# Designing a minibinder against an HD domain-containing protein

The target is an HD domain-containing protein from Herbaspirillum huttiense.

Target sequence: MTLPTAILIALFVHENDKDLGGAPYILHVLSVMLGVKTVDEMIVAVLHDAMEHGGVEVMIYLLISKGCGLHIIEALLAITRCEDESYGEYISRCGANRIARTVKLADLGHNLDIGRISNPTPEDRRRLAKYQKANRKLLAYEA

Starting binder sequence: MAEAFEEFGVSPDMSNGDKPARILANVFYEALGLDEPPEIDTFEEALEYFAENRDELKAALAS

Predicted starting complex, target first:
């Protein structure tokens, strides 16, 4: 599967989605994609929320039909949070997969950058602290 | 900047708003088999192009 095909899939999956600021969600996943180095990482980055939004089984079928490699599907599964999974368990699963770990670090880095505000609420501070803790945990997997 | 982005005509000195527009223009160019890249200068123009060509792009994805 090629990177242009992955981007086209993401366009359709996210066509009606907005982020918390009201911006088209496709812009978020493209921004995360611009934060990684390899084509495999870029494919996983642009699709990193596609299973959560478009459905896991539907997306696996579509990705297989487009010749997507098993290692990409495994990384996408690792970066997709399960219903009964704590956030800490989810971050650990990301850390155990090299591509998912790299993409999640880029995702957290993007969220930490756009999350900086002049007068943060207690909610904003808790959210940023959660992201900083997750970021430190993932960096430890590289050590 | 990753080497894959050079194939989209993206350079390190482009603005963050220009990078998404250029990337999407190349996606549409390849998907639709156009003779030349569409004239898309902004991210909003890219989304308008997607909406206007949605059925053709969906068919290209399905093929």

All structures and outcomes here come from computational prediction, and none is measured in an experiment.

## The surface around target Leu8 and Leu30

Problem: Binder Leu24 touches target Leu11 and Leu30, and binder Val27 touches target Pro4, Ile7 and Leu8. Binder Arg54 and Leu57 share target Phe12 and reach its neighbors Glu15 and Leu8, respectively. What follows from Leu24 to Ile, Val27 to Ile, Arg54 to Lys and Leu57 to Ile?

Solution: Predicted affinity decreases sharply. Lys54 keeps the salt bridge to target Glu15, but Ile57 loses target Leu8. Most contacts survive, so they do not explain so large a drop.

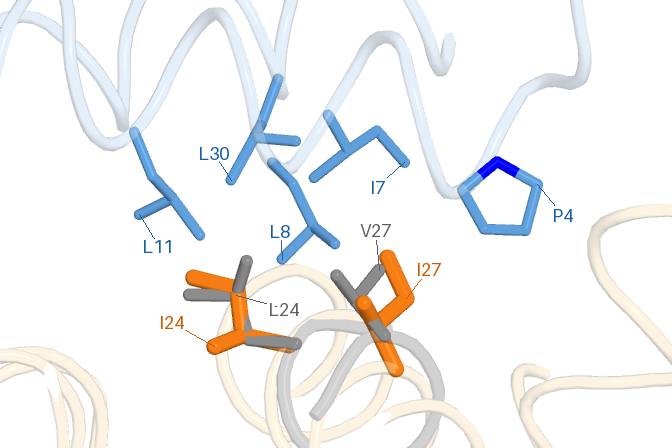
Val27 to Ile and Leu24 to Ile, with old side chains gray, new ones orange, and target Pro4, Ile7, Leu8, Leu11 and Leu30 blue. In every panel, a dashed line is a polar contact in that particular model; the text goes by what most predictions agree on, which may be fewer bonds.

Problem: A variant combines Glu30 to Lys, Phe43 to Leu, Leu57 to Gly and Leu61 to Arg. The glutamate touches target Pro4, the phenylalanine target Pro24, Ile26 and Leu27, and both leucines target Leu8 and Phe12. How does it rank?

Solution: It ranks far worse and cannot be placed reliably on the target. Glycine may weaken the helix, while arginine would bring charge to a nonpolar patch.

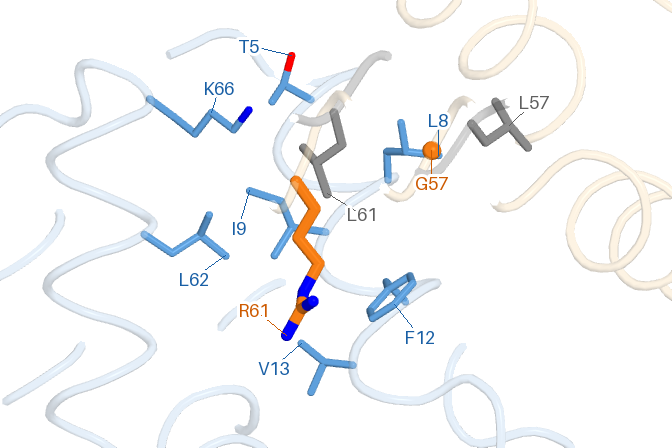
Leu61 to Arg and Leu57 to Gly near target Leu8, Ile9 and Phe12.

Problem: Binder Glu3 makes no lasting contact, and Pro20 rests on target Leu27. What do Glu3 to Gln and Pro20 to Ile do?

Solution: The pair is computed to be favorable and enters the parent sequence. Gln3 stays uninvolved, Ile20 meets target Leu30 and Leu34, and binder Asn16 also reaches that Leu34. Replacing a helical proline with a larger hydrophobic residue plausibly helps, though neither mutation is tested alone.

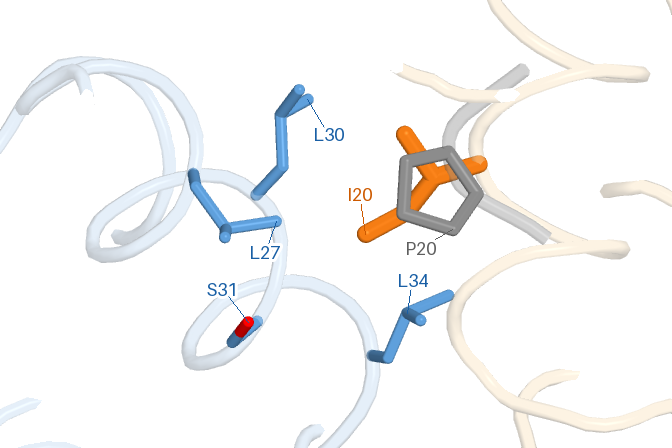
Pro20 to Ile beside target Leu27, Leu30, Ser31 and Leu34.

Problem: Binder Val27 contacts target Pro4 and Ile7, binder Phe28 and Phe50 share target Leu11, and binder Phe43 covers target Pro24, Ile26 and Leu27. What is the effect of Val27 to Ala, Phe28 to Met, Phe43 to Val and Phe50 to Ile?

Solution: The variant is predicted to bind more weakly. Val43 retains only target Leu27, Ile50 loses target Phe12, and Met28 just grazes target Leu11. Together, the smaller side chains probably cover too little nonpolar surface.

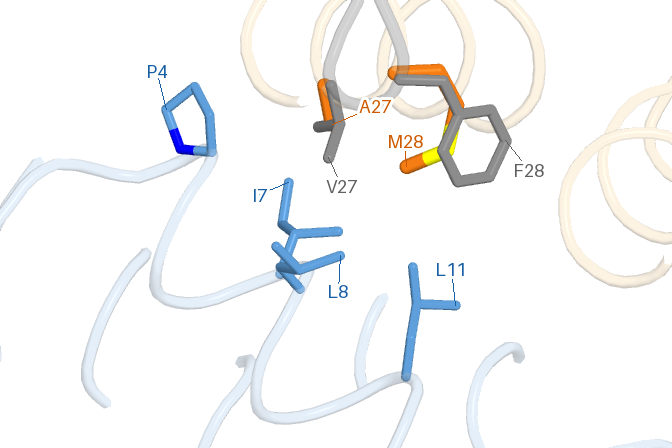
Val27 to Ala and Phe28 to Met facing target Pro4, Ile7, Leu8 and Leu11.

## The target Met42 patch and the binder's helices

Problem: Consider Phe5 to Trp, Leu24 to Phe, Leu47 to Tyr and Lys58 to Gln. In that order, the original residues touch the target at Leu3, Met33 and Met42; Leu11 and Leu30; Pro24; and Phe12. Which way does the prediction move?

Solution: The variant ranks worse. Trp5 adds target Leu34, and Tyr47 hydrogen-bonds to the backbone of target Glu15. These gains leave the decline unexplained, although three bulkier residues may cause crowding.

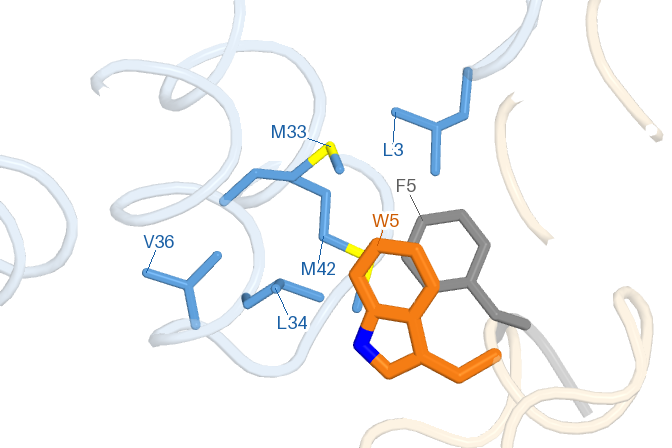
Phe5 to Trp among target Leu3, Met33, Leu34 and Met42.

Problem: Binder Ala2 touches target Met42, binder Asn16 touches target Leu34, and binder Phe8 and Ala31 graze target Pro4 and Leu8, respectively. How do Ala2 to Pro, Phe8 to Leu, Asn16 to Glu and Ala31 to Met fare?

Solution: Predicted affinity increases, and this variant becomes the parent sequence. Glu16 adds a hydrogen bond to target Ser31, and Met31 lies against target Pro4 and Leu8. Pro2 keeps target Met42, while binder Leu8 remains peripheral. The new bond and methionine's longer reach may both contribute.

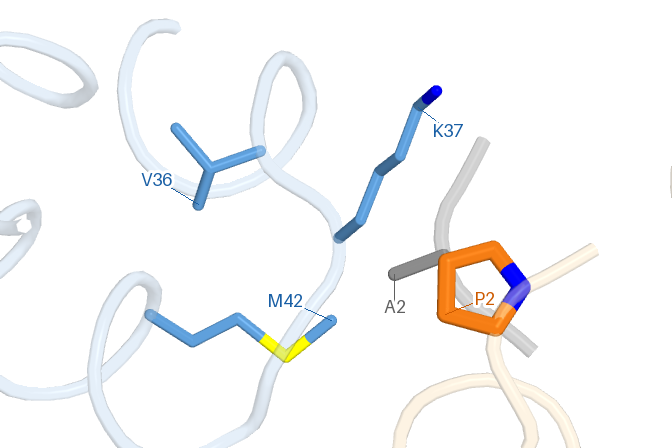
Ala2 to Pro beside target Val36, Lys37 and Met42.

Problem: What about Ala4 to Arg, Leu24 to Asn, Phe50 to Met and Leu57 to Tyr? The alanine meets target Met42, binder Leu24 meets target Leu30, and the other two share target Phe12.

Solution: This is expected to be a much weaker binder, and no dependable bound structure emerges. A polar asparagine facing a target leucine is one possible cause among four.

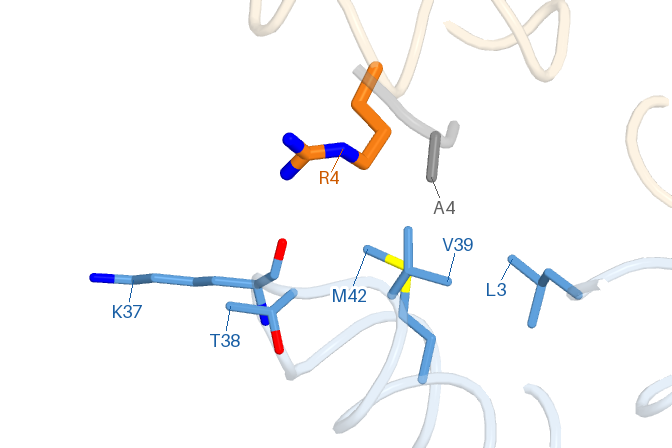
Ala4 to Arg, overlaid on the parent sequence's pose, near target Leu3, Val39 and Met42.

## Target Phe12, Lys66 and the interface edges

Problem: Binder Lys19 touches target Leu34, binder Arg54 pairs with target Glu15, binder Leu57 covers target Leu8 and Phe12, and binder Ser63 makes a backbone hydrogen bond with target Lys66. What follows from Lys19 to Phe, Arg54 to Gln, Leu57 to Val and Ser63 to Asp?

Solution: The combination is computed to be strongly unfavorable. Gln54 trades the salt bridge for a hydrogen bond, and Asp63 loses its bond. Phe19 and Val57 keep their partners, though valine, shorter and less suited to helices, may fit less well. No single cause is isolated.

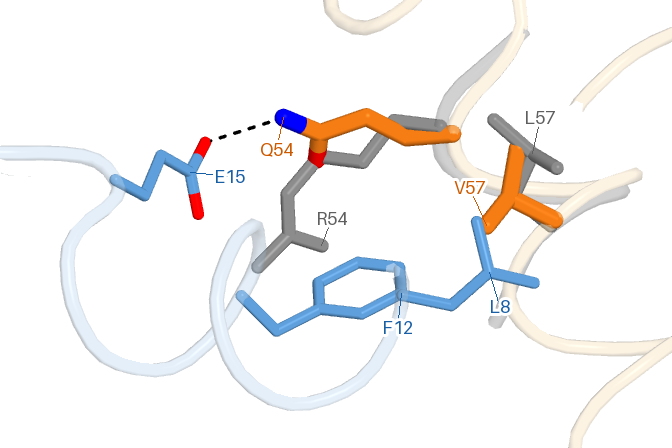
Arg54 to Gln and Leu57 to Val against target Leu8, Phe12 and Glu15.

Problem: A variant carries Met31 to Leu, Leu47 to Glu, Arg54 to Phe and Leu61 to Ile. The old residues meet the target at Pro4 and Leu8; Pro24; Phe12 and Glu15; and Leu8, Ile9, Phe12 and Lys66. How does it compare?

Solution: It ranks worse. Leu31 keeps both partners, but Glu47 scarcely reaches target Pro24, Phe54 cannot form a salt bridge, and Ile61 holds target Lys66 only through a backbone bond. Poorer packing at binder positions 47 and 61 may contribute.

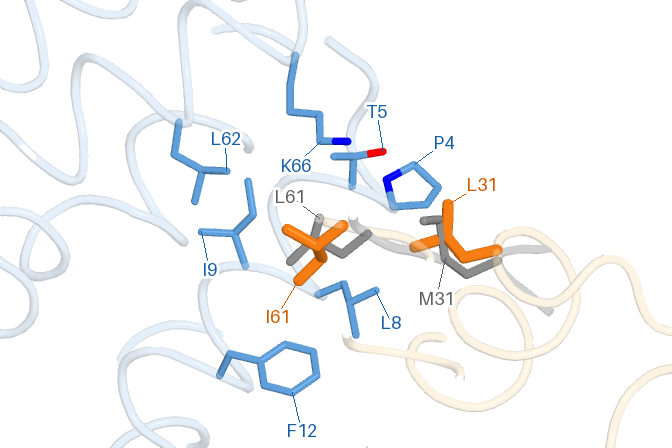
Leu61 to Ile and Met31 to Leu near target Pro4, Leu8, Ile9, Phe12 and Lys66.

Problem: Binder Ala4 and Lys19 touch target Met42 and Leu34, respectively, while binder Met31 and Leu57 share target Leu8. What do Ala4 to Glu, Lys19 to Ala, Met31 to Val and Leu57 to Ile do?

Solution: Predicted affinity hardly moves, and the parent sequence stays. Val31 loses target Pro4 and Ile57 loses target Leu8, but binder Val27 and Phe28 pick up that leucine, and Glu4 adds target Val39. Gains may offset losses.

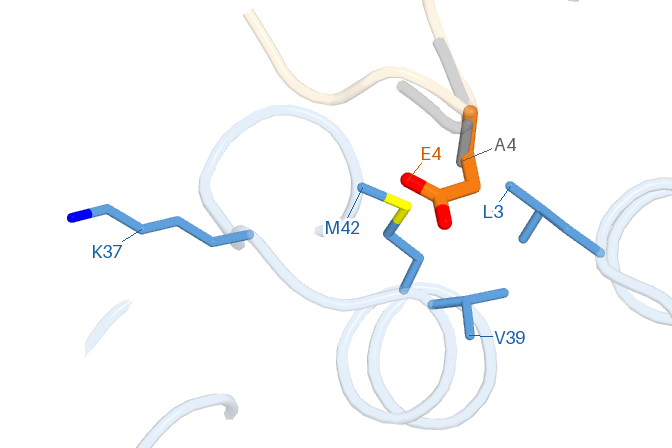
Ala4 to Glu beside target Leu3, Lys37, Val39 and Met42.

Problem: Binder Ala4 rests on target Met42, and binder Phe50 on target Leu11 and Phe12. What is expected of Ala4 to Ser with Phe50 to Arg?

Solution: The variant is predicted to bind more weakly. Ser4 has no lasting partner. Arg50 touches target Phe12 and Glu15 but exchanges packing against target Leu11 for a hydrogen bond to its backbone, probably a poor trade on this greasy surface.

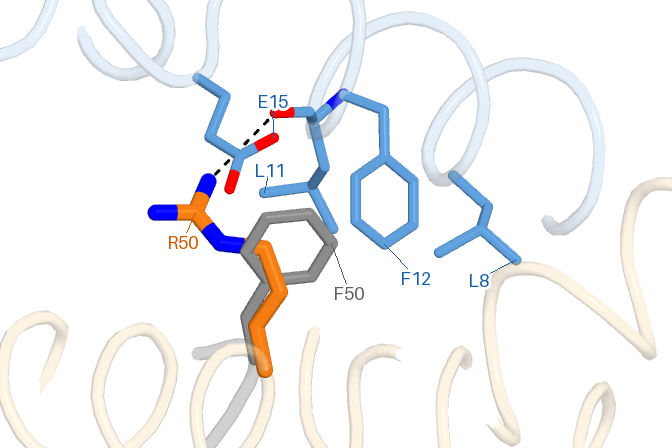
Phe50 to Arg facing target Leu8, Leu11, Phe12 and Glu15.

Problem: Binder Phe5 touches target Met33, Leu34 and Met42, binder Phe28 touches target Leu11, and binder Lys58 and Leu61 share target Phe12. How do Phe5 to Tyr, Phe28 to Asn, Lys58 to Phe and Leu61 to Phe rank?

Solution: Together they rank far worse. Tyr5 bonds to the backbone of target Met33, but Asn28 disengages and Phe61 leaves target Leu8 for target Thr5 and Leu62. Binder Leu57 also loses target Phe12, suggesting that the added rings disturb the existing fit.

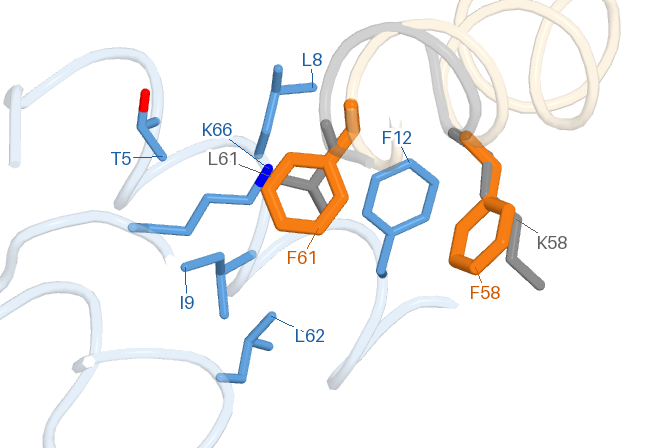
Leu61 to Phe and Lys58 to Phe around target Thr5, Leu8, Ile9, Phe12 and Leu62.

Problem: Binder Pro2 contacts target Met42, and binder Leu57 spans target Leu8 and Phe12. What results from Pro2 to Ile and Leu57 to Tyr?

Solution: Predicted affinity decreases. Tyr57 keeps both partners, whereas Ile2 only brushes target Lys37 and binder Phe5 loses target Met33. Either a shifted binder N-terminus or tyrosine's bulk could be responsible.

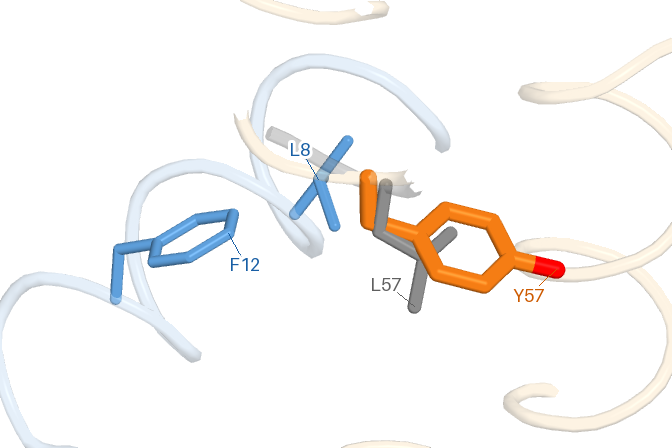
Leu57 to Tyr against target Leu8 and Phe12.

## Around target Leu11 and Glu15

Problem: Binder Met31 covers target Pro4 and Leu8, and binder Phe50 covers target Leu11 and Phe12. How do Met31 to Leu and Phe50 to Leu fare?

Solution: The variant ranks about level with the parent sequence, which is retained. Both leucines keep those partners, suggesting that position 50 can manage without an aromatic ring.

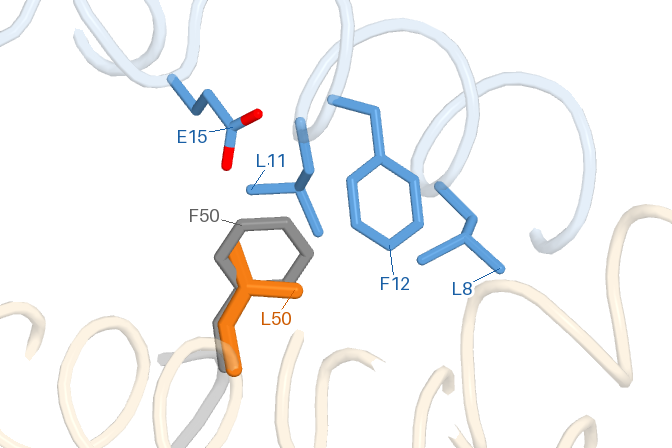
Phe50 to Leu near target Leu8, Leu11, Phe12 and Glu15.

Problem: Take Lys19 to Arg, Val27 to Ala, Glu30 to Gln and Phe50 to Arg. The lysine touches target Leu34, the valine and glutamate target Pro4, and the phenylalanine target Leu11 and Phe12. What is the outcome?

Solution: The set is computed to be unfavorable. Ala27 and Gln30 keep their partners, while Arg19 only skims target Leu34. Arg50 again bonds to the backbone of target Leu11 instead of packing against it, which hints that nonpolar cover matters here.

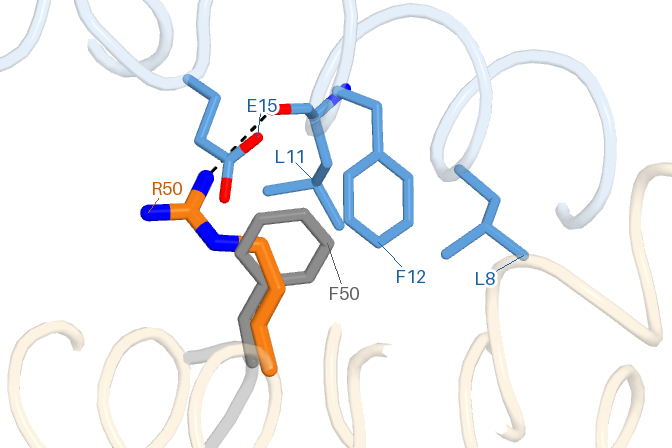
Phe50 to Arg beside target Leu11, Phe12 and Glu15.

Problem: Binder Arg54 lies on target Phe12 and forms a salt bridge with target Glu15, and binder Ser63 bonds to target Lys66. What do Arg54 to Asn and Ser63 to Glu do?

Solution: Predicted affinity is essentially unchanged, and neither mutation is kept. Asn54 makes only a hydrogen bond to target Glu15, and Glu63 hardly reaches target Lys66. The lost polar links seem dispensable, perhaps because water competes for them.

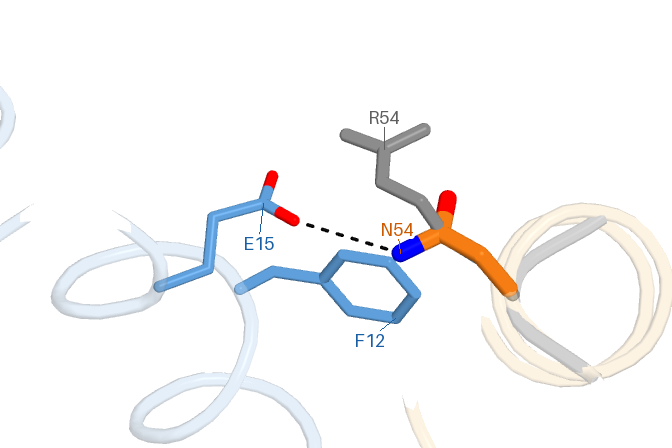
Arg54 to Asn with target Phe12 and Glu15.

## The flanks at target Leu34 and Glu15

Problem: Binder Phe5 sits against target Met33, Leu34 and Met42, and binder Leu24 against target Leu30. What follows from Phe5 to His and Leu24 to Met?

Solution: A weaker binder is expected. Met24 adds target Leu11, but His5 retains only a glancing contact with target Leu34, and binder Pro2 loses target Met42. Histidine may be too polar for this patch.

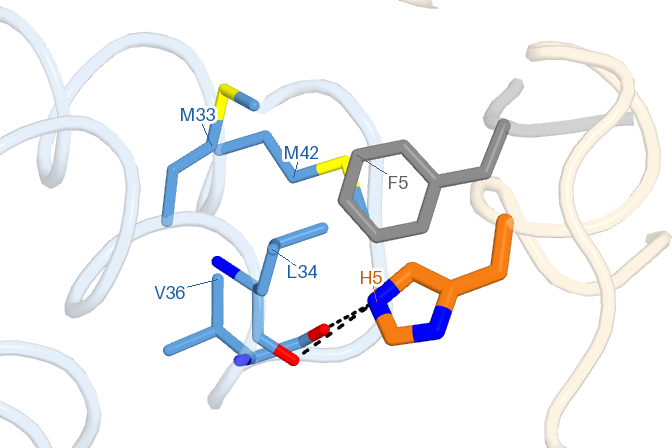
Phe5 to His among target Met33, Leu34, Val36 and Met42.

Problem: With binder Phe5 on that same patch and Ser63 bonded to target Lys66, how do Phe5 to Leu and Ser63 to Glu compare?

Solution: The pair is computed to be roughly neutral and is not carried forward. Leu5 loses target Met33 but holds target Leu34 and Met42, while Glu63 again gives up the bond. A smaller hydrophobic residue apparently suffices at position 5.

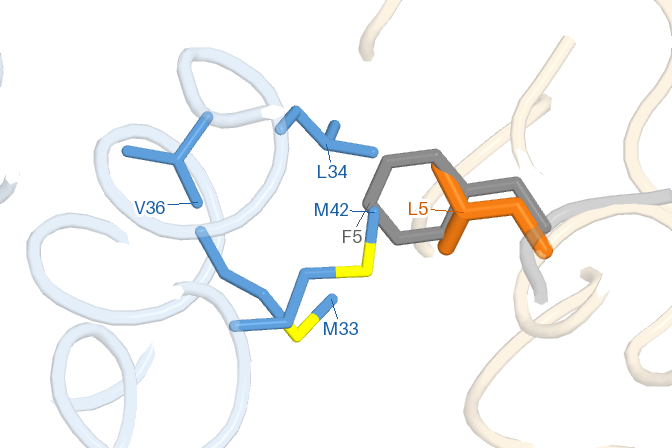
Phe5 to Leu facing target Met33, Leu34, Val36 and Met42.

Problem: Binder Phe50 contacts target Leu11 and Phe12, and binder Arg54 contacts target Phe12 and Glu15. What is the effect of Phe50 to Tyr and Arg54 to Ile?

Solution: The variant ranks about the same, so the parent sequence stands. Tyr50 keeps both partners and adds target Glu15, which Ile54 merely grazes. The salt bridge again appears optional.

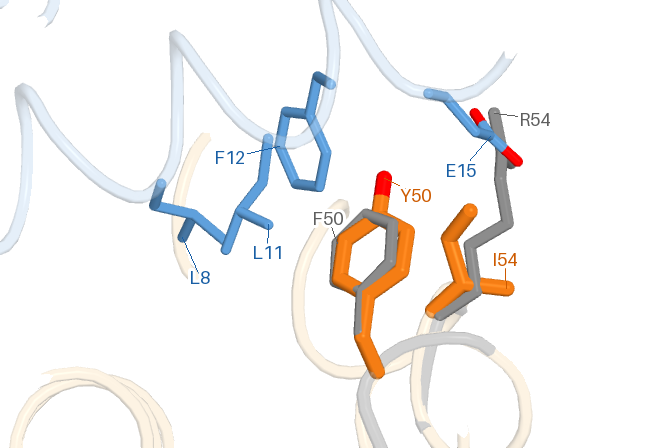
Phe50 to Tyr and Arg54 to Ile near target Leu8, Leu11, Phe12 and Glu15.

## The whole interface

The best design ranks far better than the start and has a confidently predicted interface. It carries Ala2 to Pro, Glu3 to Gln, Phe8 to Leu, Asn16 to Glu, Pro20 to Ile and Ala31 to Met.

Final binder sequence: MPQAFEELGVSPDMSEGDKIARILANVFYEMLGLDEPPEIDTFEEALEYFAENRDELKAALAS

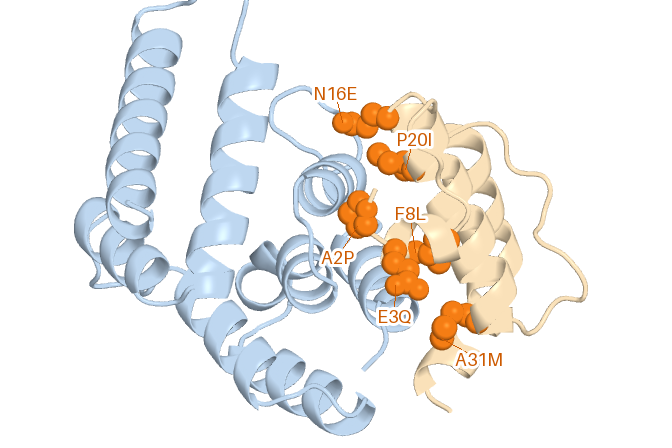
The final complex, with the target pale blue, the binder pale orange and side chains that differ from the start as orange spheres.

The predictions favor broad hydrophobic coverage, although grouped mutations make each positional preference an inference. On the binder's second helix, Ile20 and Leu24 cover target Leu30, while binder Val27, Phe28 and Met31 cover target Pro4, Ile7, Leu8 and Leu11. Binder Glu16 adds a hydrogen bond to target Ser31. On the third helix, binder Phe43 and Leu47 meet target Pro24, and binder Phe50, Leu57 and Leu61 gather around target Phe12.

Binder position 5, facing target Leu34 and Met42, accepts Phe or Leu. Position 31 accepts Met, Leu or Val, and position 50 accepts Phe, Leu or Tyr. The polar links at positions 54 and 63 appear to matter less.

The predictions disfavor variants that put His at binder position 5, Asn at 24 or 28, Arg at 50, or Gly, Val or Tyr at 57, as well as those that shrink Phe43 or replace Leu61. They favor nonpolar side chains of a fitting size over added bulk or hydrogen bonds gained at the cost of packing.